Nanobody replacements against a conserved archaeal protein

The target was the conserved archaeal protein from Sulfolobus acidocaldarius.

Target sequence: MIRFTVCKDFPSHIKNQVWQIASDVKRMTEFWRGIKELNVVKNGDFYEGSVHFAFPASGKIRIEIENSLVRLVYLSGPMKGTQEISINETKLCSNWNVKLNFPYLLFERWIRDHFEQGARNALKRIVDSVQDSS

Starting nanobody, numbered sequentially along the chain: QVQLVESGGGLVQPGGSLRLSCAASRSISSFLYAGWYRQAPGKERESVASHFPLDYTEYADSVKGRFTISRDNAKNTVYLQMNSLKPEDTAVYYCTTLEKTSEPTSWGQGTQVTVSS

Here is the predicted structure of the unmutated complex.
Amino acid sequence: MIRFTVCKDFPSHIKNQVWQIASDVKRMTEFWRGIKELNVVKNGDFYEGSVHFAFPASGKIRIEIENSLVRLVYLSGPMKGTQEISINETKLCSNWNVKLNFPYLLFERWIRDHFEQGARNALKRIVDSVQDSS
Amino acid sequence: QVQLVESGGGLVQPGGSLRLSCAASRSISSFLYAGWYRQAPGKERESVASHFPLDYTEYADSVKGRFTISRDNAKNTVYLQMNSLKPEDTAVYYCTTLEKTSEPTSWGQGTQVTVSS
């Protein structure tokens, strides 16, 4: 079971711009570079479709958007579970709760390190994109 | 970012063999993933062979039993041994790697493999 939370601080006055970027599903692969391709369509209250990872695996995904929360639900492929992107006045956070399927379960420590560093990098890219453009 | 240089491509007759090499600018012992993709004209780039930690490997169905991926950590090199080559194996072959704690995949420039009589 892979469980962790990472956060990136930002000045409170840019919160709305940070969230606008962080919650933009169509731009997600610009910031989340562990995702090679995200093919989703809106279906009522959520997006659903397929996800292709940087390592050679793909699966089904659902993306739910709420006030201050985006939930990526991994339904099939290398893993099942959730990644939640959340925001408060000064922090953008990524919270992971996923179980790897065989064979990826065999090298879970490598994949956990990769997901954790990938999440730190994605949060930094999102915040930096707002700060660099202002 | 790691730099990758492929070599070993060329023209070979059906049934022949080639060994592709991918030299990395950095130690490959920490890589989460090393792999080979190929792209034929007019087709999408496809995964051919993957090497994960603990020597776990995966292959496309079309190459199982014919191709073997391996690593030589001392030489920082990833190999693709291609046996019993067929005309449908004709493509540009790309090496790709993923370090466990870094940016997404790195890619080489590609090496052409042509299987033709």
């Amino acid at each position: 079971m892979i469980r962790f939370t990472v956060c990136k601080d930002f000045p409170s006055h840019i919160k709305n711009q940070v969230w606008q970027i962080a919650s933009d599903v169509k731009r997600m692969t610009e910031f989340w570079r562990g995702i090679k391709e995200l093919n989703v369509v809106k279906n009522g209250d959520f997006y659903e479709g397929s996800v292709h990872f940087a390592f050679p695996a793909s699966g089904k995904i659902r993306i739910e958007i709420e006030n201050s929360l985006v939930r990526l639900v991994y339904l099939s492929g290398p893993m099942k579970g959730t990644q939640e992107i959340s925001i408060n006045e000064t922090k953008l956070c990524s919270n992971w709760n996923v179980k790897l399927n065989f064979p990826y379960l065999l090298f879970e420590r490598w994949i956990r390190d990769h997901f954790e560093q990938g999440a730190r990098n994605a949060l930094k890219r999102i915040v930096d994109s707002v700060q660099d453009s202002s | 970012q790691v730099q990758l240089v492929e070599s070993g491509g060329g023209l070979v007759q059906p049934g022949g063999s080639l060994r592709l090499s991918c030299a990395a600018s950095r130690s490959i012992s920490s890589f989460l993933y090393a792999g080979w993709y190929r792209q034929a004209p007019g087709k999408e780039r496809e995964s051919v062979a993957s090497h994960f930690p603990l020597d776990y490997t995966e292959y496309a169905d079309s190459v199982k039993g014919r191709f073997t991926i391996s690593r030589d950590n001392a030489k920082n090199t990833v190999y693709l041994q291609m046996n019993s080559l067929k005309p449908e194996d004709t493509a540009v072959y790309y090496c790709t790697t993923l370090e466990k704690t870094s940016e997404p995949t790195s890619w080489g420039q590609g090496t052409q493999v042509t299987v033709s009589s």

All structures and binding effects here are computational predictions, not experimental measurements.

The first trial made K100R, P104E and T105P in the nanobody's CDR3, and predicted binding was essentially unchanged. R100 kept the lysine's contact with target W110 and backbone hydrogen bond to H114, adding a salt bridge to D113 but approaching the like-charged R109. E104 paired with target R33, while P105 loosened the threonine's contact with target A54. Gains and losses may have cancelled, and the starting design remained the reference.

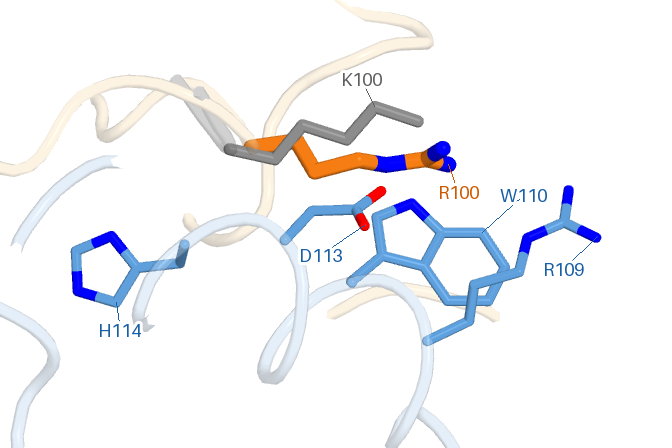
K100R near target R109, W110, D113 and H114, with the old side chain gray, the new one orange and target residues blue. These views use one predicted model apiece and draw its polar contacts as dashes; some don't hold up in repeat predictions, and the text doesn't count them.

Next came L32E in CDR1, Y56R in CDR2 and T101K in CDR3, giving a far poorer predicted binder that could not be placed reliably. L32 had rested against target W110, I111 and H114, Y56 against P103 and F107, and T101 against Q117. Putting charges on the two largely hydrophobic patches was probably costly.

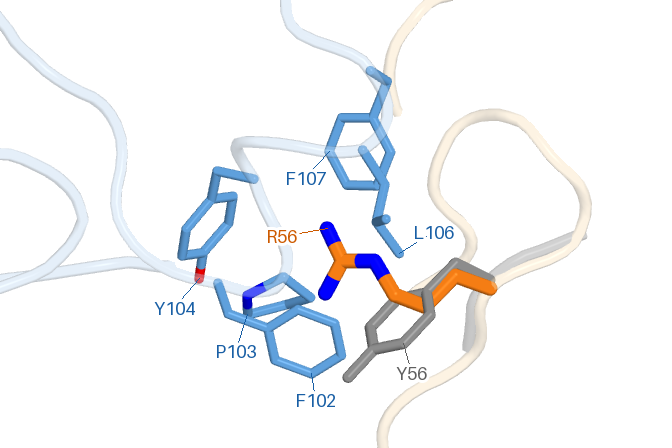
Y56R laid onto the earlier pose, near target P103, Y104 and F107.

With S50A and F52L in CDR2 and S102D in CDR3, the design ranked far worse. Its position on the target became uncertain. The serines had only grazed target P56 and H114, respectively, but F52 had lain against P56, Y104 and F107. Loss of that aromatic ring was a likely cause, though it was not tested alone.

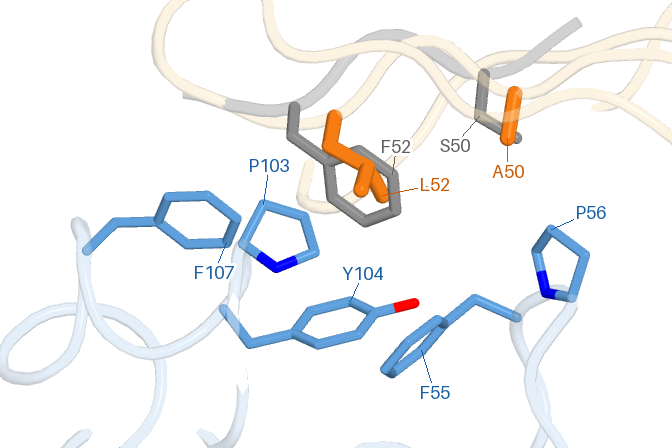
F52L and S50A, with target P56, Y104 and F107.

The CDR3 replacements K100R, T101D and E103D improved predicted binding. R100 again bridged to target D113 while retaining the contacts with W110 and H114, and D101 lay against Q117 as threonine had. The shorter D103 gave up the glutamate's hydrogen bond to target N121 and salt bridge to R125, and binder T105 left target A54. These contacts did not clearly explain the gain, but all three replacements entered the reference.

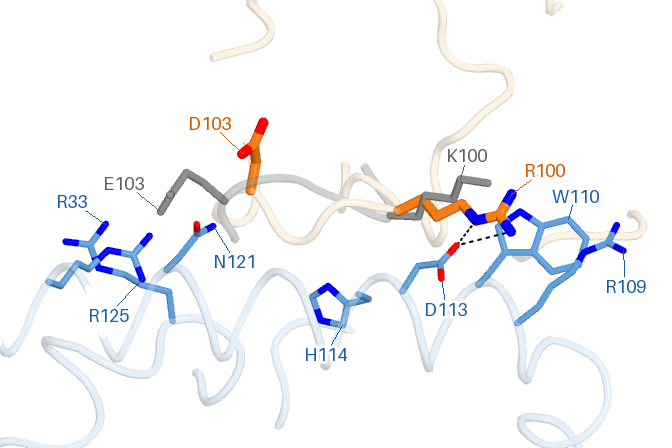
K100R and E103D, with target W110, D113, H114, N121 and R125.

Combining Y33H in CDR1, L54F in CDR2 and D101F in CDR3 sharply reduced predicted binding. No dependable complex emerged. Y33 had covered target F55 and P56, L54 had touched W110, and D101 had met Q117. Histidine may have covered the nonpolar patch less well, or either phenylalanine may have been too bulky.

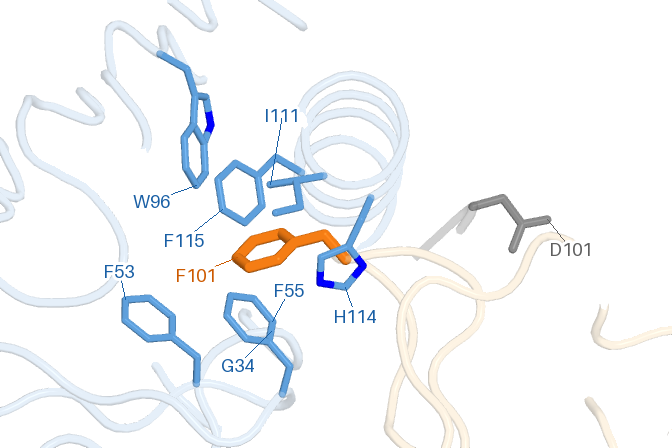
D101F laid onto the earlier pose, with target F55, I111, H114 and F115.

Y56G, made alone in CDR2, ranked far worse. The tyrosine had packed against target P103 and F107, and without it the nanobody had no well-defined placement. Glycine removes the ring and loosens the backbone, so this position probably supplied important packing, loop support or both.

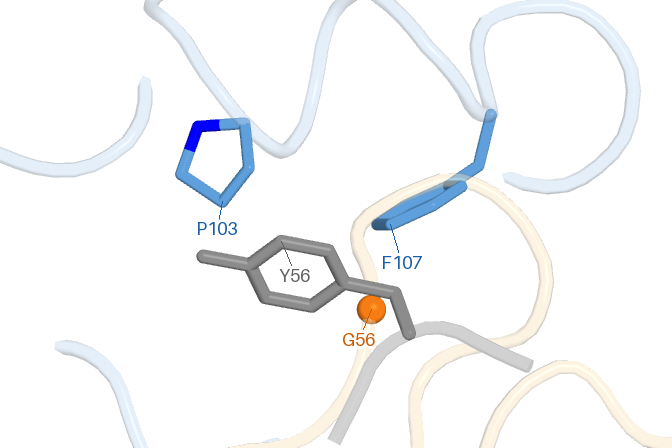
Y56G laid onto the earlier pose, beside target P103 and F107.

A trial of P53G in CDR2 with L98D and R100K in CDR3 produced a much poorer predicted binder, whose binding mode was unresolved. P53 had sat against target F107 and W110, L98 against A54, F55 and H114, and R100 had paired with D113. Lysine had been tolerated in the starting design, so the lost proline and the charge at a hydrophobic site were likelier causes.

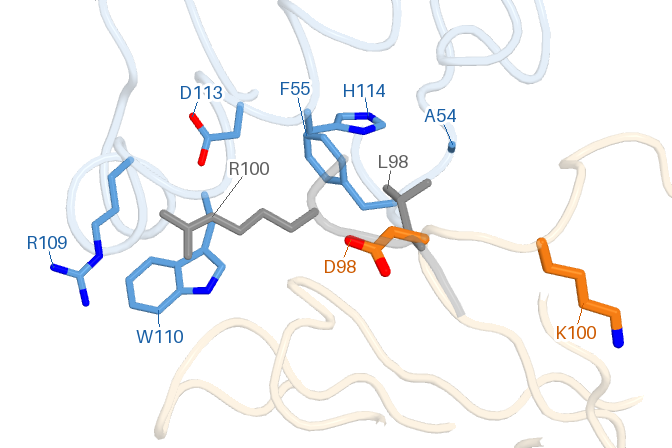
L98D and R100K laid onto the earlier pose, with target A54, F55, D113 and H114.

The single CDR3 replacement S102L reduced predicted binding. Serine had brushed target H114 and Q117, whereas leucine found no stable partner. Binder D101 gained a hydrogen bond to target N121, but R100 left target W110 and F52 left P56. The larger side chain seemed to shift the interface without contributing to it.

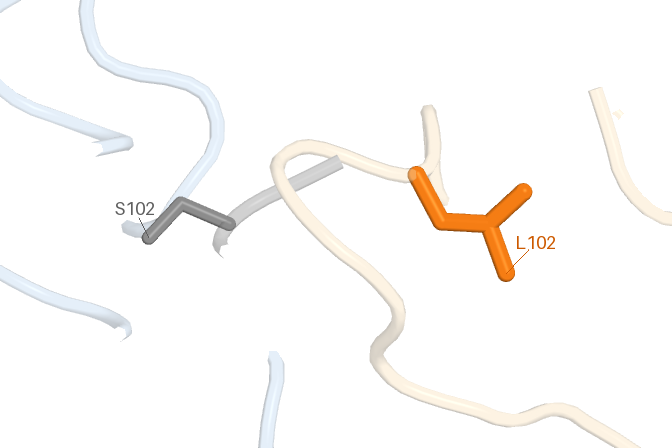
S102L, with the old binder laid onto the new pose and no target residue near enough to draw.

P104E was then tried alone in CDR3, and it ranked better. Proline had only skimmed target R33, while glutamate formed salt bridges with both R33 and R125. Binder S102 gained a backbone hydrogen bond to target H114 and D103 settled against G118 and N121, although L54 left W110. An acid suited this basic patch, and the different neighbouring residues may have masked its value in the first trial. E104 joined the reference.

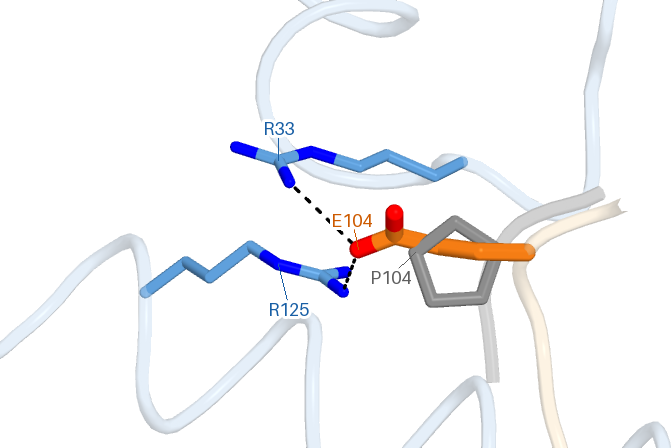
P104E with target R33 and R125.

F31M in CDR1 left predicted binding about the same. Both side chains made only glancing contact with target W110, as expected for a peripheral position. The reference kept phenylalanine.

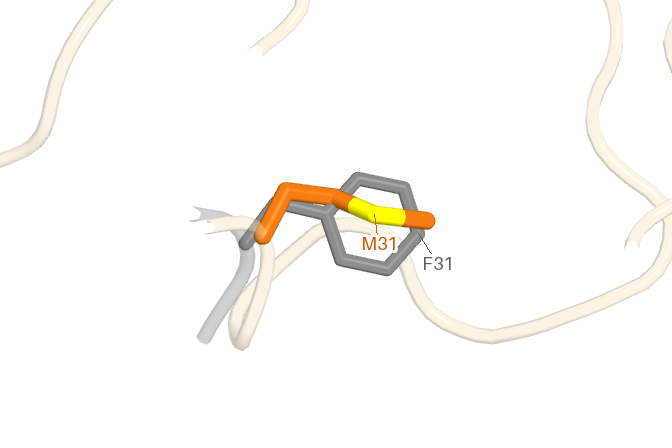
F31M, with no target residue close enough to be shown.

Together, F52D in CDR2 and L98I and D103T in CDR3 were expected to reduce affinity greatly. The variant's placement was unreliable. F52 had contacted target F55, P56, Y104 and F107, a poor setting for a carboxylate. D103 had by now engaged target N121 and R125, and threonine could not supply that salt bridge. The change beside target A54, F55 and H114, from leucine to isoleucine, was chemically the mildest.

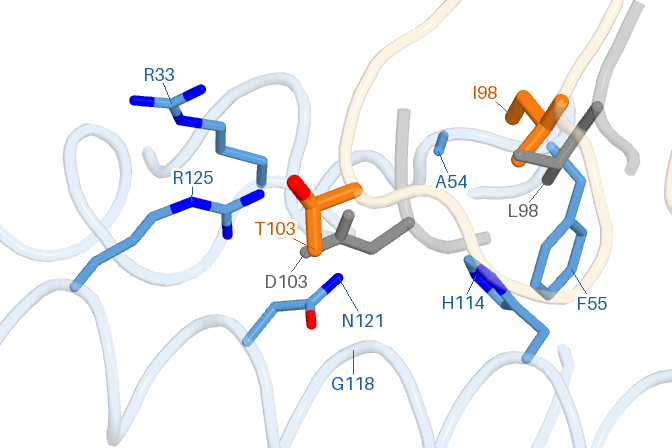
D103T and L98I laid onto the earlier pose, with target A54, F55, N121 and R125.

L98Y in CDR3 ranked far worse. Tyrosine kept the contacts with target A54 and H114 but exchanged F55 for G34. Binder R100 lost W110, and both R100 and S102 lost their backbone hydrogen bonds to target H114. New contacts from binder L54, Y56 and D101 did not compensate, suggesting that the large ring displaced CDR3 from the target helix.

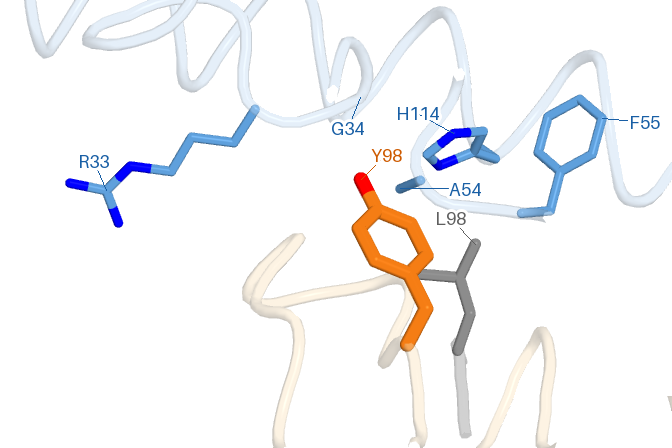
L98Y with target G34, A54, F55 and H114.

Restoring glutamate in CDR3 with D103E greatly reduced predicted binding. E103 kept the hydrogen bond to target N121 and the salt bridge to R125, but lay against R33 instead of G118. Binder E104 lost its own bridge to R125, and F52 lost target F55. The longer acid may have competed with its neighbour, though these shifts only partly explained so large a drop.

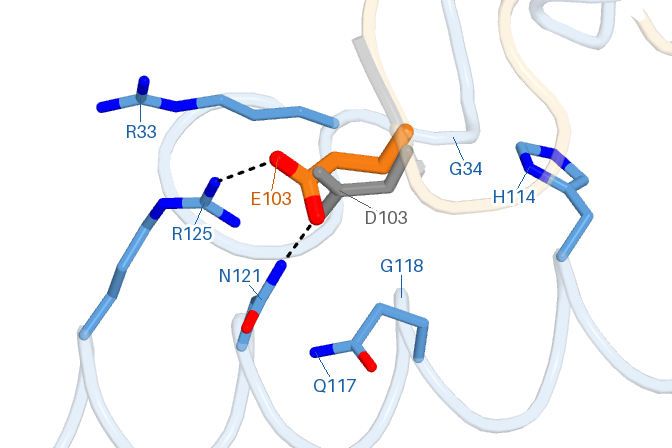
D103E with target R33, G118, N121 and R125.

F31M in CDR1, with L98I and E99P in CDR3, gave a better predicted binder. M31 still only grazed target W110, and I98 held A54 and F55 while releasing H114. Whereas E99 had no persistent partner, P99 made a backbone hydrogen bond to target H114. Framework S47 reached target P56, while binder L32, F52 and D103 lost contact with target I111, P56 and N121, respectively, though D103 kept its hydrogen bond. Since F31M alone had been neutral, the CDR3 pair probably mattered more, perhaps by stiffening the loop. All three were carried forward.

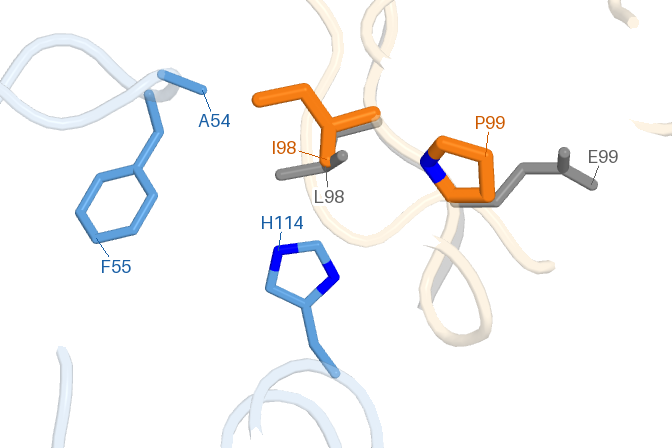
L98I and E99P with target A54, F55 and H114.

Predicted binding fell with L32P in CDR1, E58D in CDR2 and R100K in CDR3. P32 kept target W110 but lost H114, and D58 lost the glutamate's faint contact with P103 and Y104. K100 retained none of the arginine's interactions with target W110, D113 and H114, and P99 also lost its hydrogen bond. Binder Y33 and F52 moved onto W110, apparently without making up for the weaker hold on H114.

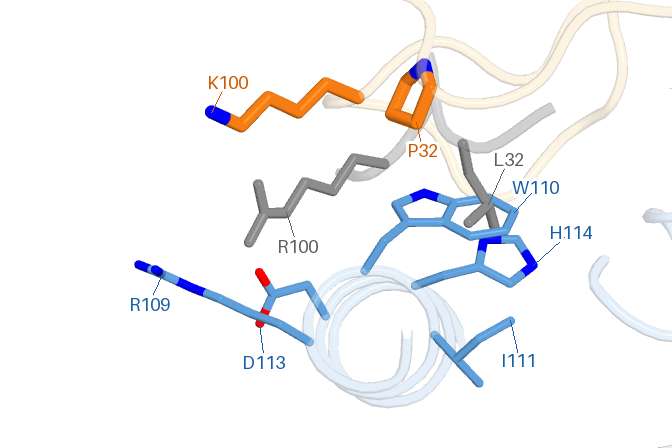
R100K and L32P with target W110, D113 and H114.

The CDR2 replacements S50D, P53T and L54I ranked far worse. The complex could not be modelled with confidence. S50 and L54 had been marginal neighbours of target P56 and L106, whereas P53 had fitted against F107 and W110. Removing the proline or adding a charge near the hydrophobic patch could each have been responsible.

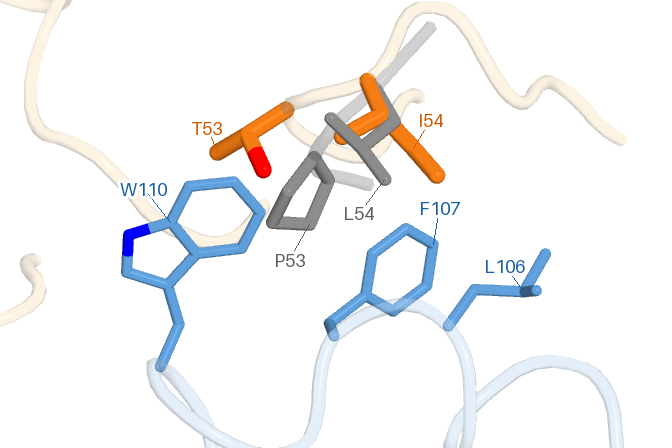
P53T and L54I with target L106, F107 and W110.

L32R and Y33S in CDR1, with D103N in CDR3, made a far poorer predicted binder with no settled orientation. L32 had contacted target W110 and H114, and Y33 had covered F55 and P56, so both replacements removed nonpolar packing. Asparagine might still have hydrogen-bonded to target N121 but lacked the charge to pair with R125.

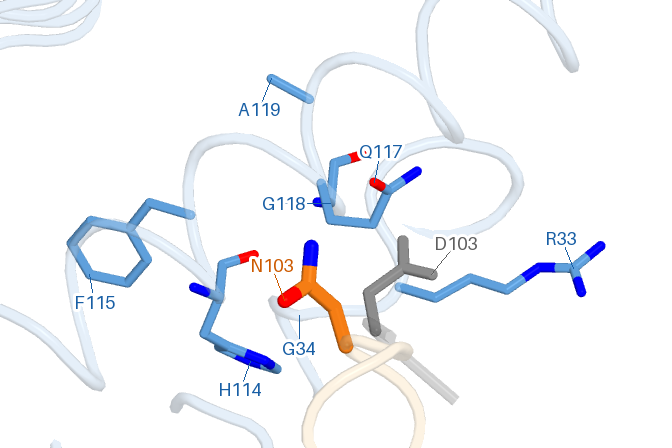
D103N laid onto the earlier pose, with target R33, H114, Q117 and G118.

P53E and Y56F in CDR2, with D101I in CDR3, were expected to lower affinity steeply. Again the placement was uncertain. Phenylalanine preserved the ring that had met target P103 and F107, and D101 had only brushed Q117. Glutamate in place of proline against target F107 and W110 was therefore the most plausible, though unproven, cause.

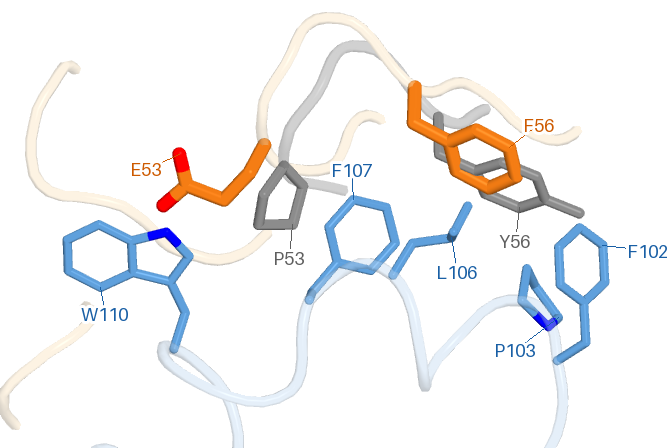
Y56F and P53E with target P103, F107 and W110.

The best design carried F31M, L98I, E99P, K100R, T101D, E103D and P104E. It ranked far better than the start and had a confidently predicted interface.

Final sequence: QVQLVESGGGLVQPGGSLRLSCAASRSISSMLYAGWYRQAPGKERESVASHFPLDYTEYADSVKGRFTISRDNAKNTVYLQMNSLKPEDTAVYYCTTIPRDSDETSWGQGTQVTVSS

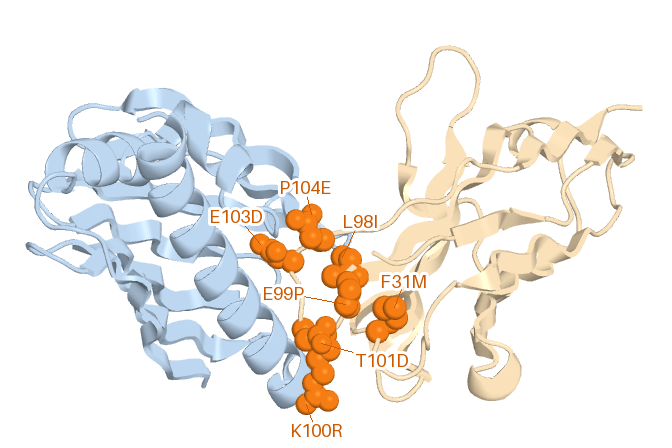
The final complex, with the target pale blue, the nanobody pale orange and side chains that differ from the start as orange spheres.

The predictions favored nonpolar coverage of target F55, P56, P103, Y104, F107 and W110, supplied by binder L32, the aromatic Y33, F52 and Y56, and the rigid P53. Of these, only Y56 was replaced alone. Binder position 98 suited leucine or isoleucine against target A54 and F55, while position 31 accepted either phenylalanine or methionine.

Along the neighbouring target helix, the predictions favored backbone hydrogen bonds to H114 from binder P99, R100 and a small S102, with the arginine also reaching target D113. The basic patch at target R33 and R125 was best met by aspartate at binder 103 and glutamate at 104. They argued against charges on the hydrophobic face, removal of the CDR2 rings, bulkier side chains at binder 98 or 102, and lengthening the acid at 103 beside E104.